User: The target is a tail fiber assembly protein from Wohlfahrtiimonas, possibly just one domain of it, and the binder is a nanobody.

Target sequence: MKTKHFKDKNNNLFGIIIHKENAETWESEIQEDWTEITIEEARDIANPPLTQEELDAQKEAENQAFLASETRRTNDAITVLDDAIEFELATNEEMVQHKELRKYRLMLSRVPNQETWLLNPVWPICPEFFKPKE

Starting nanobody: QVQLQESGGGLVQAGGSLRLSCAAAGRTSSIYAMGWFRQAPGKEREFVGTMFLSDGLTYYADSVKGRFIISRDNAKNTVYLQMNSLKPEDTAVYYCAAQDSNVLRPGRPDYWGQGTQVTVSS

Modelled complex:
Amino acid sequence: MKTKHFKDKNNNLFGIIIHKENAETWESEIQEDWTEITIEEARDIANPPLTQEELDAQKEAENQAFLASETRRTNDAITVLDDAIEFELATNEEMVQHKELRKYRLMLSRVPNQETWLLNPVWPICPEFFKPKE
Amino acid sequence: QVQLQESGGGLVQAGGSLRLSCAAAGRTSSIYAMGWFRQAPGKEREFVGTMFLSDGLTYYADSVKGRFIISRDNAKNTVYLQMNSLKPEDTAVYYCAAQDSNVLRPGRPDYWGQGTQVTVSS
Repeated sequence: MKTKHFKDKNNNLFGIIIHKENAETWESEIQEDWTEITIEEARDIANPPLTQEELDAQKEAENQAFLASETRRTNDAITVLDDAIEFELATNEEMVQHKELRKYRLMLSRVPNQETWLLNPVWPICPEFFKPKE
Repeated sequence: QVQLQESGGGLVQAGGSLRLSCAAAGRTSSIYAMGWFRQAPGKEREFVGTMFLSDGLTYYADSVKGRFIISRDNAKNTVYLQMNSLKPEDTAVYYCAAQDSNVLRPGRPDYWGQGTQVTVSS
């Protein structure tokens, strides 16, 4: 069983599966505007190498997503510690953690002000107790 | 006479990942391509990507290239959609689709699944 690959004028990809039942008829299914291509050519059309502009856009999107996620995670943690402090249940360690998280949140809020944002930000150092477990 | 069942949808935060599965059942010996479409509320269903099952060639819409990966389990007639770096605009019902024709046209599937909701929150 073999596959033949084709493209049209607009670089849309198509295929024809060749098997016993169509071995003598499969060529009649080729459309007039199709050009036969190799599988390597089909892969290049399907997944062209990313341009530098596209690679930069991916990196920018990742940086925005990381800032959003880290800010949200930090806010959630501060909210819990705010409650602990309000109800006088915070330990001395939790008081220190609360201050470190508020500083981290502030530094995160300033990342978009860097000249190297959006593509090459410098991230603040995440407090050791707050680093994600991996 | 082909049934497609999606699974793996759900709620995920922006920047996160989610993996959808689609299992094909029934008369699957003539299924030569499987892929994914999606439909956001108020929009037309749009192509996401497909795999030619004969040689593993994958083909994606521009909006998802580099972020979404189609793979398969050769033993199970199952195709997966790994969705990475998710954005709120990826929110949609995702449909598995299959072709049982020897002429593979990625935008023209023959069978559809019921759909699975993917919601990406900010």

What does the site look like?

Expert: It spans target strands carrying T3, H5 and L13 to I17, a helix carrying I39, A42, R43 and A46, and nearby residues such as M1, H19 and E29. Numbering is sequential along each chain, without an antibody scheme. All structures and binding outcomes here are computed, not measured.

User: What does L57→S + P106→A do to the nanobody?

Expert: Predicted binding is much weaker. In CDR2, L57 rests against target A42 and R43, while P106 in CDR3 only grazes target L13. The candidate has no reliable pose. Serine may give up useful nonpolar contact, but the two changes cannot be separated.

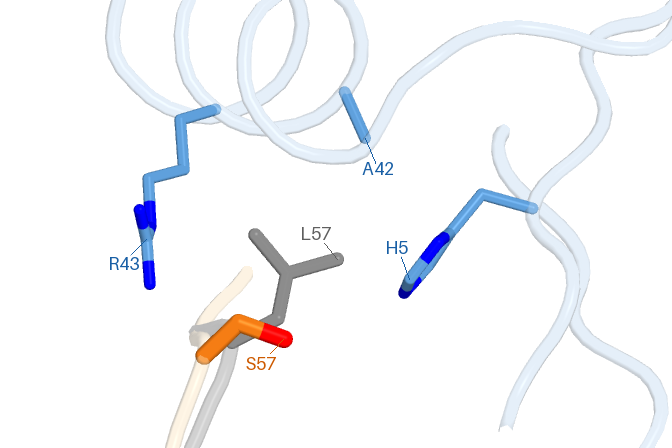
L57→S near target H5, A42 and R43, with the old side chain gray, the new one orange and target residues blue. In every panel, a dashed line is a polar contact in that particular model; the description keeps to bonds found in a majority of the models.

User: And L57→F + R105→N?

Expert: This candidate is predicted to bind better and becomes the parent sequence. F57 keeps target A42 and R43 and adds H5, L13 and I39, so the ring plausibly fills the space between strands and helix. In CDR3, N105 touches target F14 as arginine did. Binder F52 and D55 gain contact with target G15 and T3 respectively, while Y60 leaves target N47. Neither change is tested alone.

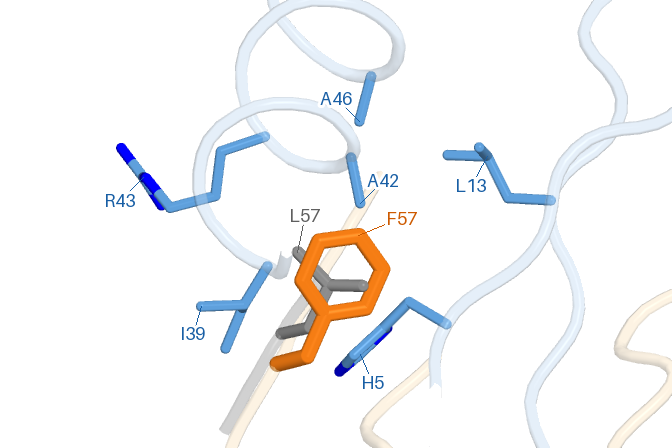
L57→F among target H5, L13, I39, A42, R43 and A46.

User: What about F52→L in CDR2?

Expert: It is predicted to weaken binding sharply. F52 lies against target H5, F14 and G15, and with leucine the model finds no convincing placement. A flat ring probably covers this strand surface better than a branched side chain.

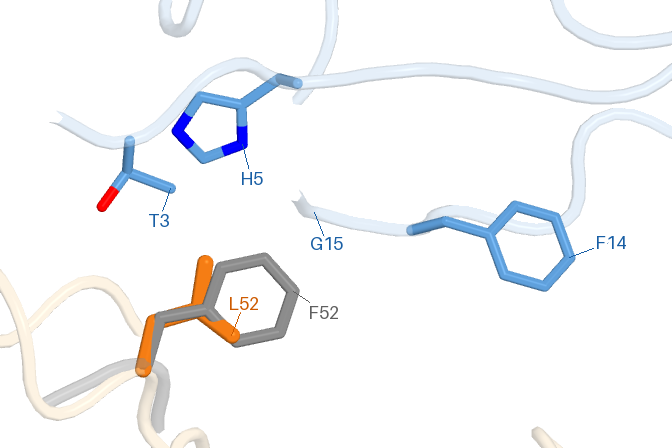
F52→L beside target T3, H5, F14 and G15.

User: How does L104→F in CDR3 fare?

Expert: It is expected to be a much weaker binder. L104 makes a backbone-to-backbone hydrogen bond with target G15 and nestles against G15 and I17. No dependable pose emerges with phenylalanine, whose ring may not fit where the backbones come so close.

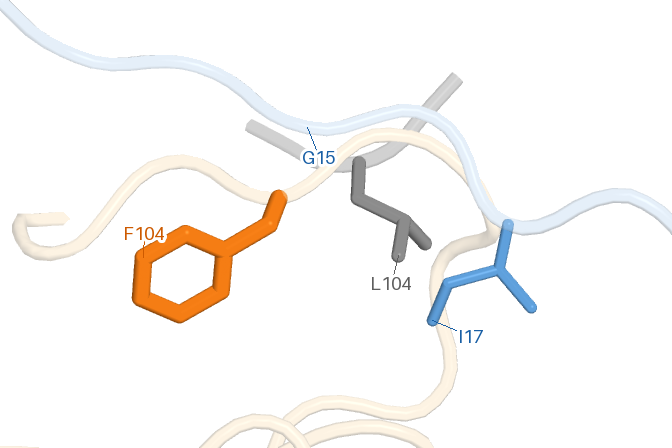
L104→F beside target G15 and I17.

User: And L104→R?

Expert: By the model, it is far less likely to bind. Its pose is unresolved, but arginine would put a long, charged side chain where leucine meets target G15 and I17, which offer no countercharge.

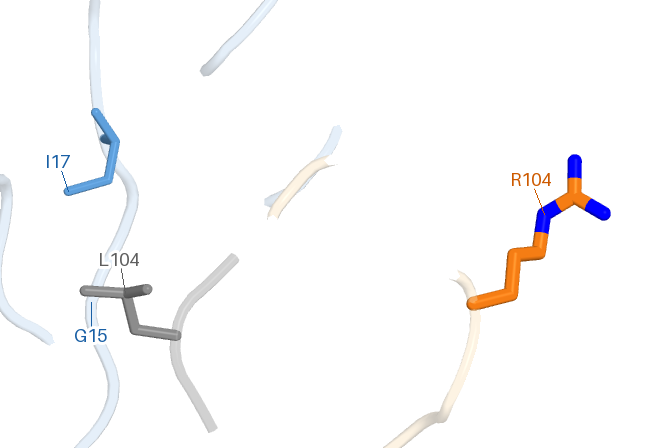
L104→R beside target G15 and I17.

User: What happens with F57→M?

Expert: Predicted binding is far weaker. Methionine keeps target H5, A42 and R43 but loses L13 and I39. New framework contacts, Y60 with target N47 and G66 with target Q58, do not compensate. This supports a role for the ring in the parent's earlier gain.

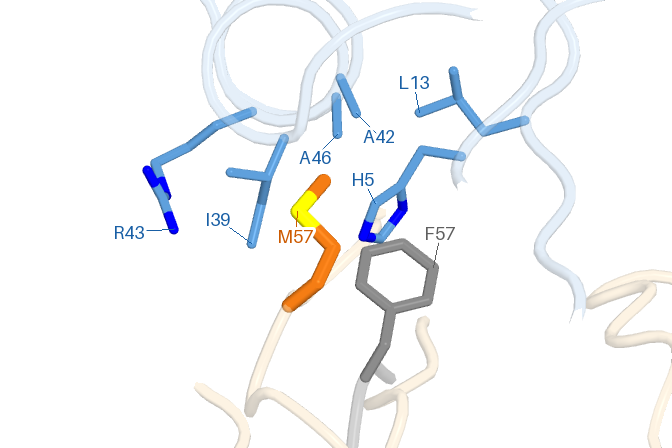
F57→M among target H5, L13, I39, A42, R43 and A46.

User: What of F52→Y + Y59→D?

Expert: The pair is predicted to bind much worse, with no trustworthy pose. Tyrosine adds a hydroxyl to the ring facing target H5, F14 and G15. Aspartate brings a charge to CDR2 position 59, which faces nonpolar target L13 and A46. Either could be responsible.

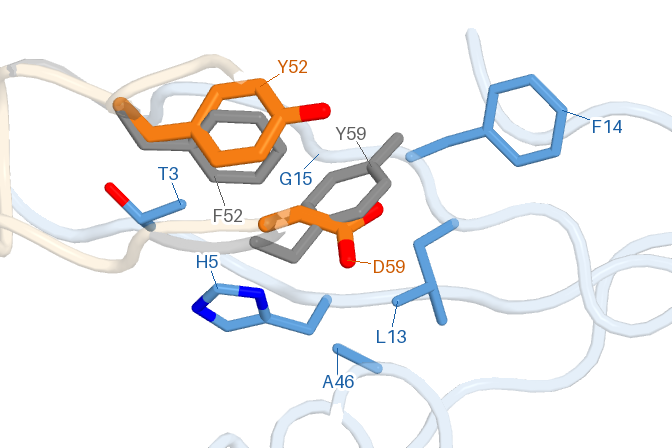
F52→Y + Y59→D near target H5, L13, F14, G15 and A46.

User: And S54→M + L104→Y?

Expert: This is expected to be a far weaker binder. Methionine lacks the hydroxyl with which S54, in CDR2, can hydrogen-bond to target T3, and tyrosine puts a ring by target G15 and I17. Without a settled pose, the cost of each is unknown.

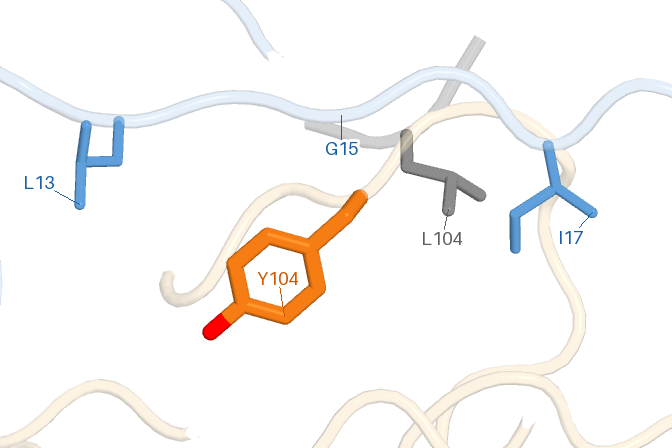
L104→Y near target L13, G15 and I17.

User: What does F52→S do?

Expert: It is predicted to weaken binding greatly, and the model cannot place the nanobody with confidence. Serine is too small to cover target H5, F14 and G15, which fits the idea that this surface needs a broad side chain.

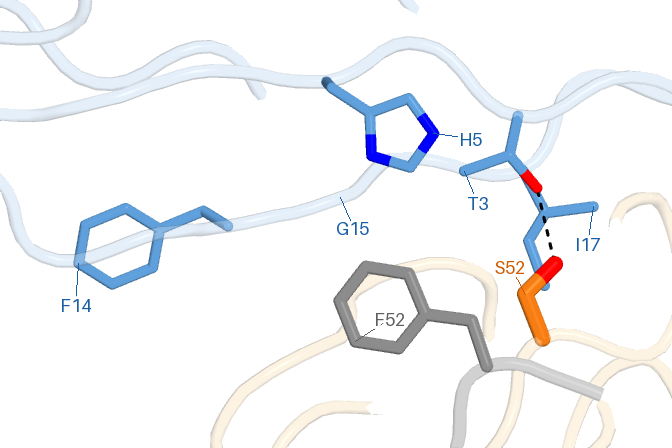
F52→S near target T3, H5, F14, G15 and I17.

User: How about D55→L + V103→L?

Expert: Predicted binding is much weaker, and no clear pose forms. D55 in CDR2 touches target T3 and hydrogen-bonds to H5, a bond leucine's side chain cannot make. V103 in CDR3 touches target E29, where extra bulk might also interfere.

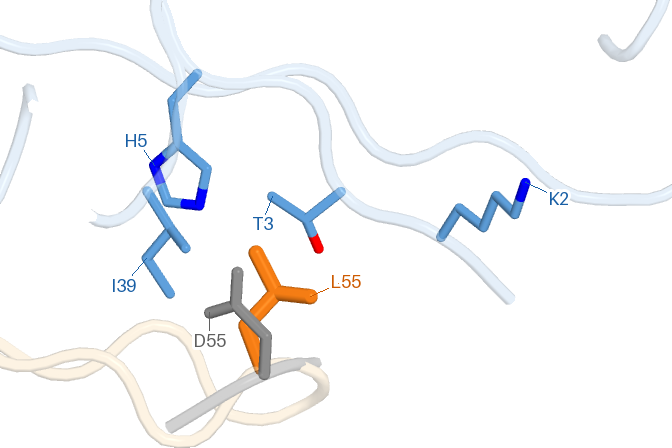
D55→L near target K2, T3, H5 and I39.

User: And N102→P + V103→I, both in CDR3?

Expert: The candidate is predicted to bind worse. P102 keeps the backbone hydrogen bond to target I17 and leans on that residue, but loses asparagine's hydrogen bond and packing with target H19. I103 keeps target E29 and adds I16. Binder S54 gains target I17, while Y32 loses target M1. The lost H19 bond may outweigh the additions, though neither change is isolated.

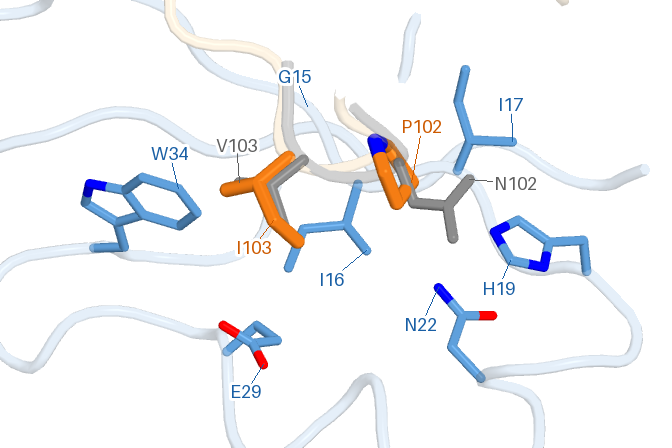
N102→P + V103→I near target I16, I17, H19 and E29.

User: What about Y32→W in CDR1?

Expert: Predicted binding is essentially unchanged, so the parent sequence keeps tyrosine. Both rings rest on target M1 and I17, suggesting that this spot accepts a larger aromatic without rewarding it.

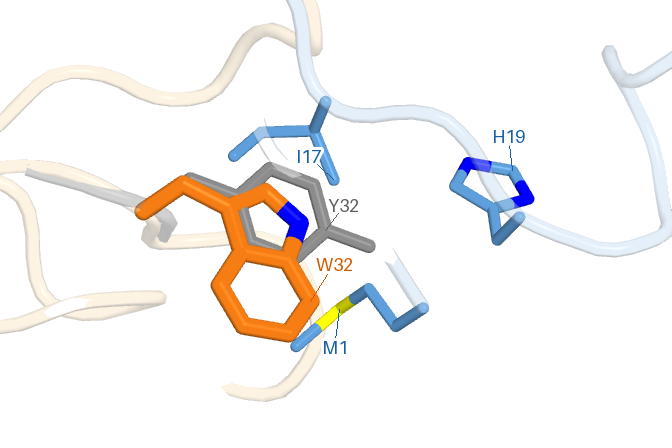
Y32→W beside target M1, I17 and H19.

User: And Y32→L + L104→V?

Expert: It is much less likely to bind, by the model. L32 keeps target I17 but loses M1. V104 retains the backbone bond to target G15 and the contacts with G15 and I17. Two smaller side chains may fit more loosely, but the single lost contact hardly explains so large a drop.

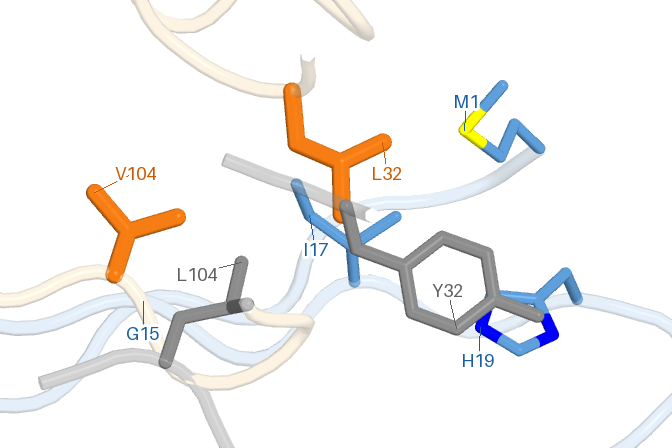
Y32→L + L104→V near target M1, G15, I17 and H19.

User: What does Y59→L do?

Expert: It is predicted to strengthen binding, and it joins F57 and N105 in the parent sequence. Leucine touches the same target residues as tyrosine, L13 and A46, so the contacts alone do not explain the gain. A compact aliphatic side chain may suit this nonpolar patch better.

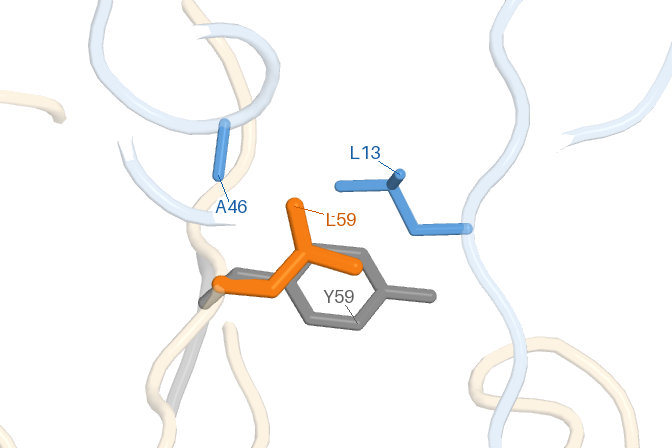
Y59→L beside target L13 and A46.

User: How does F57→R + L59→F fare?

Expert: It is expected to be a much weaker binder, with no credible pose. In the parent sequence, F57 touches target H5, L13, I39, A42, R43 and now A46. Arginine would bring positive charge near target R43, while F59 returns a ring to target L13 and A46. Either might hurt.

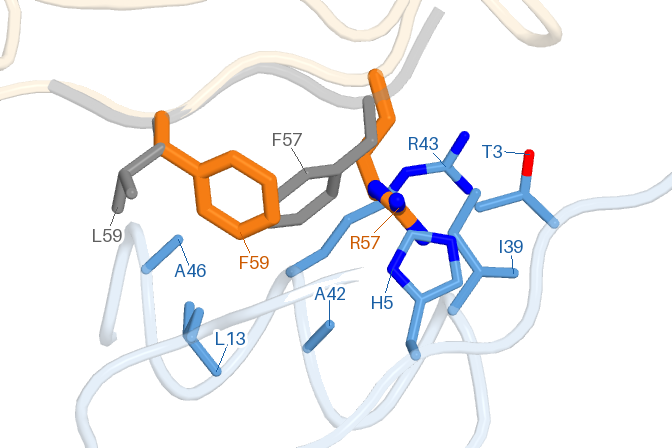
F57→R + L59→F near target H5, L13, I39, A42, R43 and A46.

User: And F57→V + V103→A?

Expert: These changes are predicted to weaken binding severely, leaving the pose uncertain. Valine probably cannot span the target's strands and helix as F57 does, and alanine offers less surface to target E29. Their separate effects are unknown.

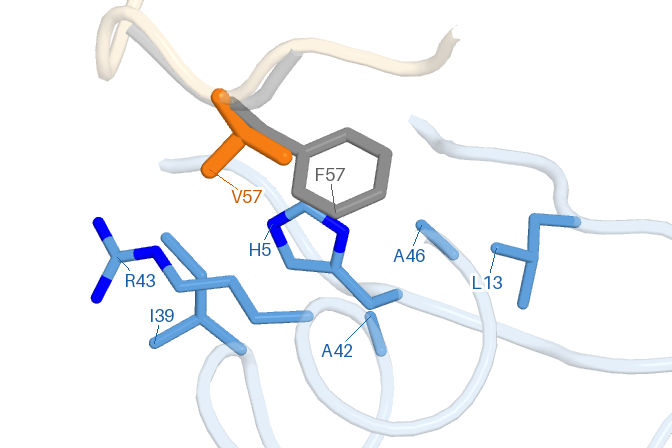
F57→V among target H5, L13, I39, A42, R43 and A46.

User: What about N102→V + L104→A?

Expert: The pair is predicted to bind far worse and has no reliable placement. Valine cannot replace asparagine's side-chain hydrogen bonding near target H19, and alanine removes most of the leucine covering target G15 and I17. Both losses may contribute.

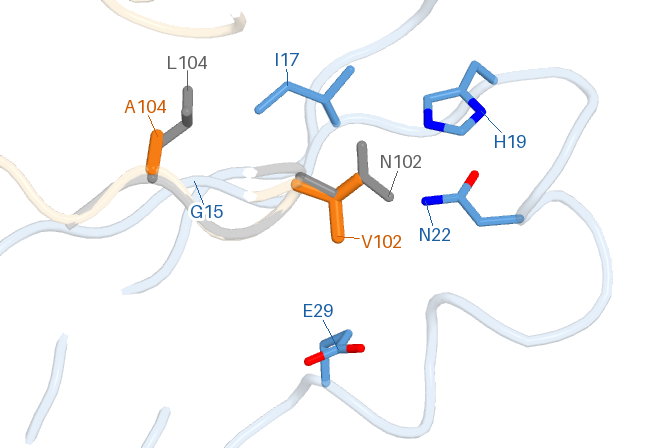
N102→V + L104→A near target G15, I17 and H19.

User: Which design is best overall?

Expert: The one carrying L57→F + Y59→L + R105→N. It is expected to be a much stronger binder than the start, although its modelled interface is only moderately confident.

Final nanobody: QVQLQESGGGLVQAGGSLRLSCAAAGRTSSIYAMGWFRQAPGKEREFVGTMFLSDGFTLYADSVKGRFIISRDNAKNTVYLQMNSLKPEDTAVYYCAAQDSNVLNPGRPDYWGQGTQVTVSS

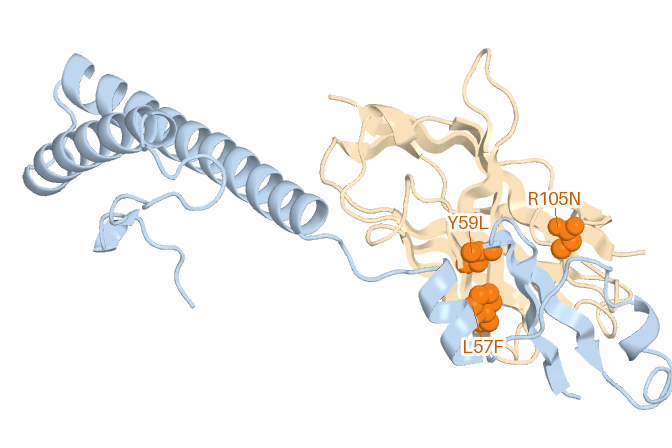
The whole final complex, with the target pale blue, the binder pale orange and side chains that differ from the start as orange spheres.

User: So what does this target want from a binder?

Expert: The predictions favor a nonpolar core from CDR2: phenylalanine at 52 over target H5, F14 and G15, phenylalanine at 57 between the strands and helix, and leucine at 59 against target L13 and A46. In CDR3 they favor leucine at 104, with the backbones of 102 and 104 bonded to target I17 and G15. At 32, tyrosine or tryptophan serves against target M1 and I17.

Around that core, the favored design keeps hydrogen bonds from S54, D55 and N102 to target T3, H5 and H19 respectively, with V103 against target E29 and N105 against target F14. These positions change only in pairs, so their individual importance is less certain.

The predictions argue most clearly against leucine or serine at 52, methionine at 57, and phenylalanine or arginine at 104. More tentatively, they disfavor small side chains at 57 or 104 and charged ones at 57 or 59.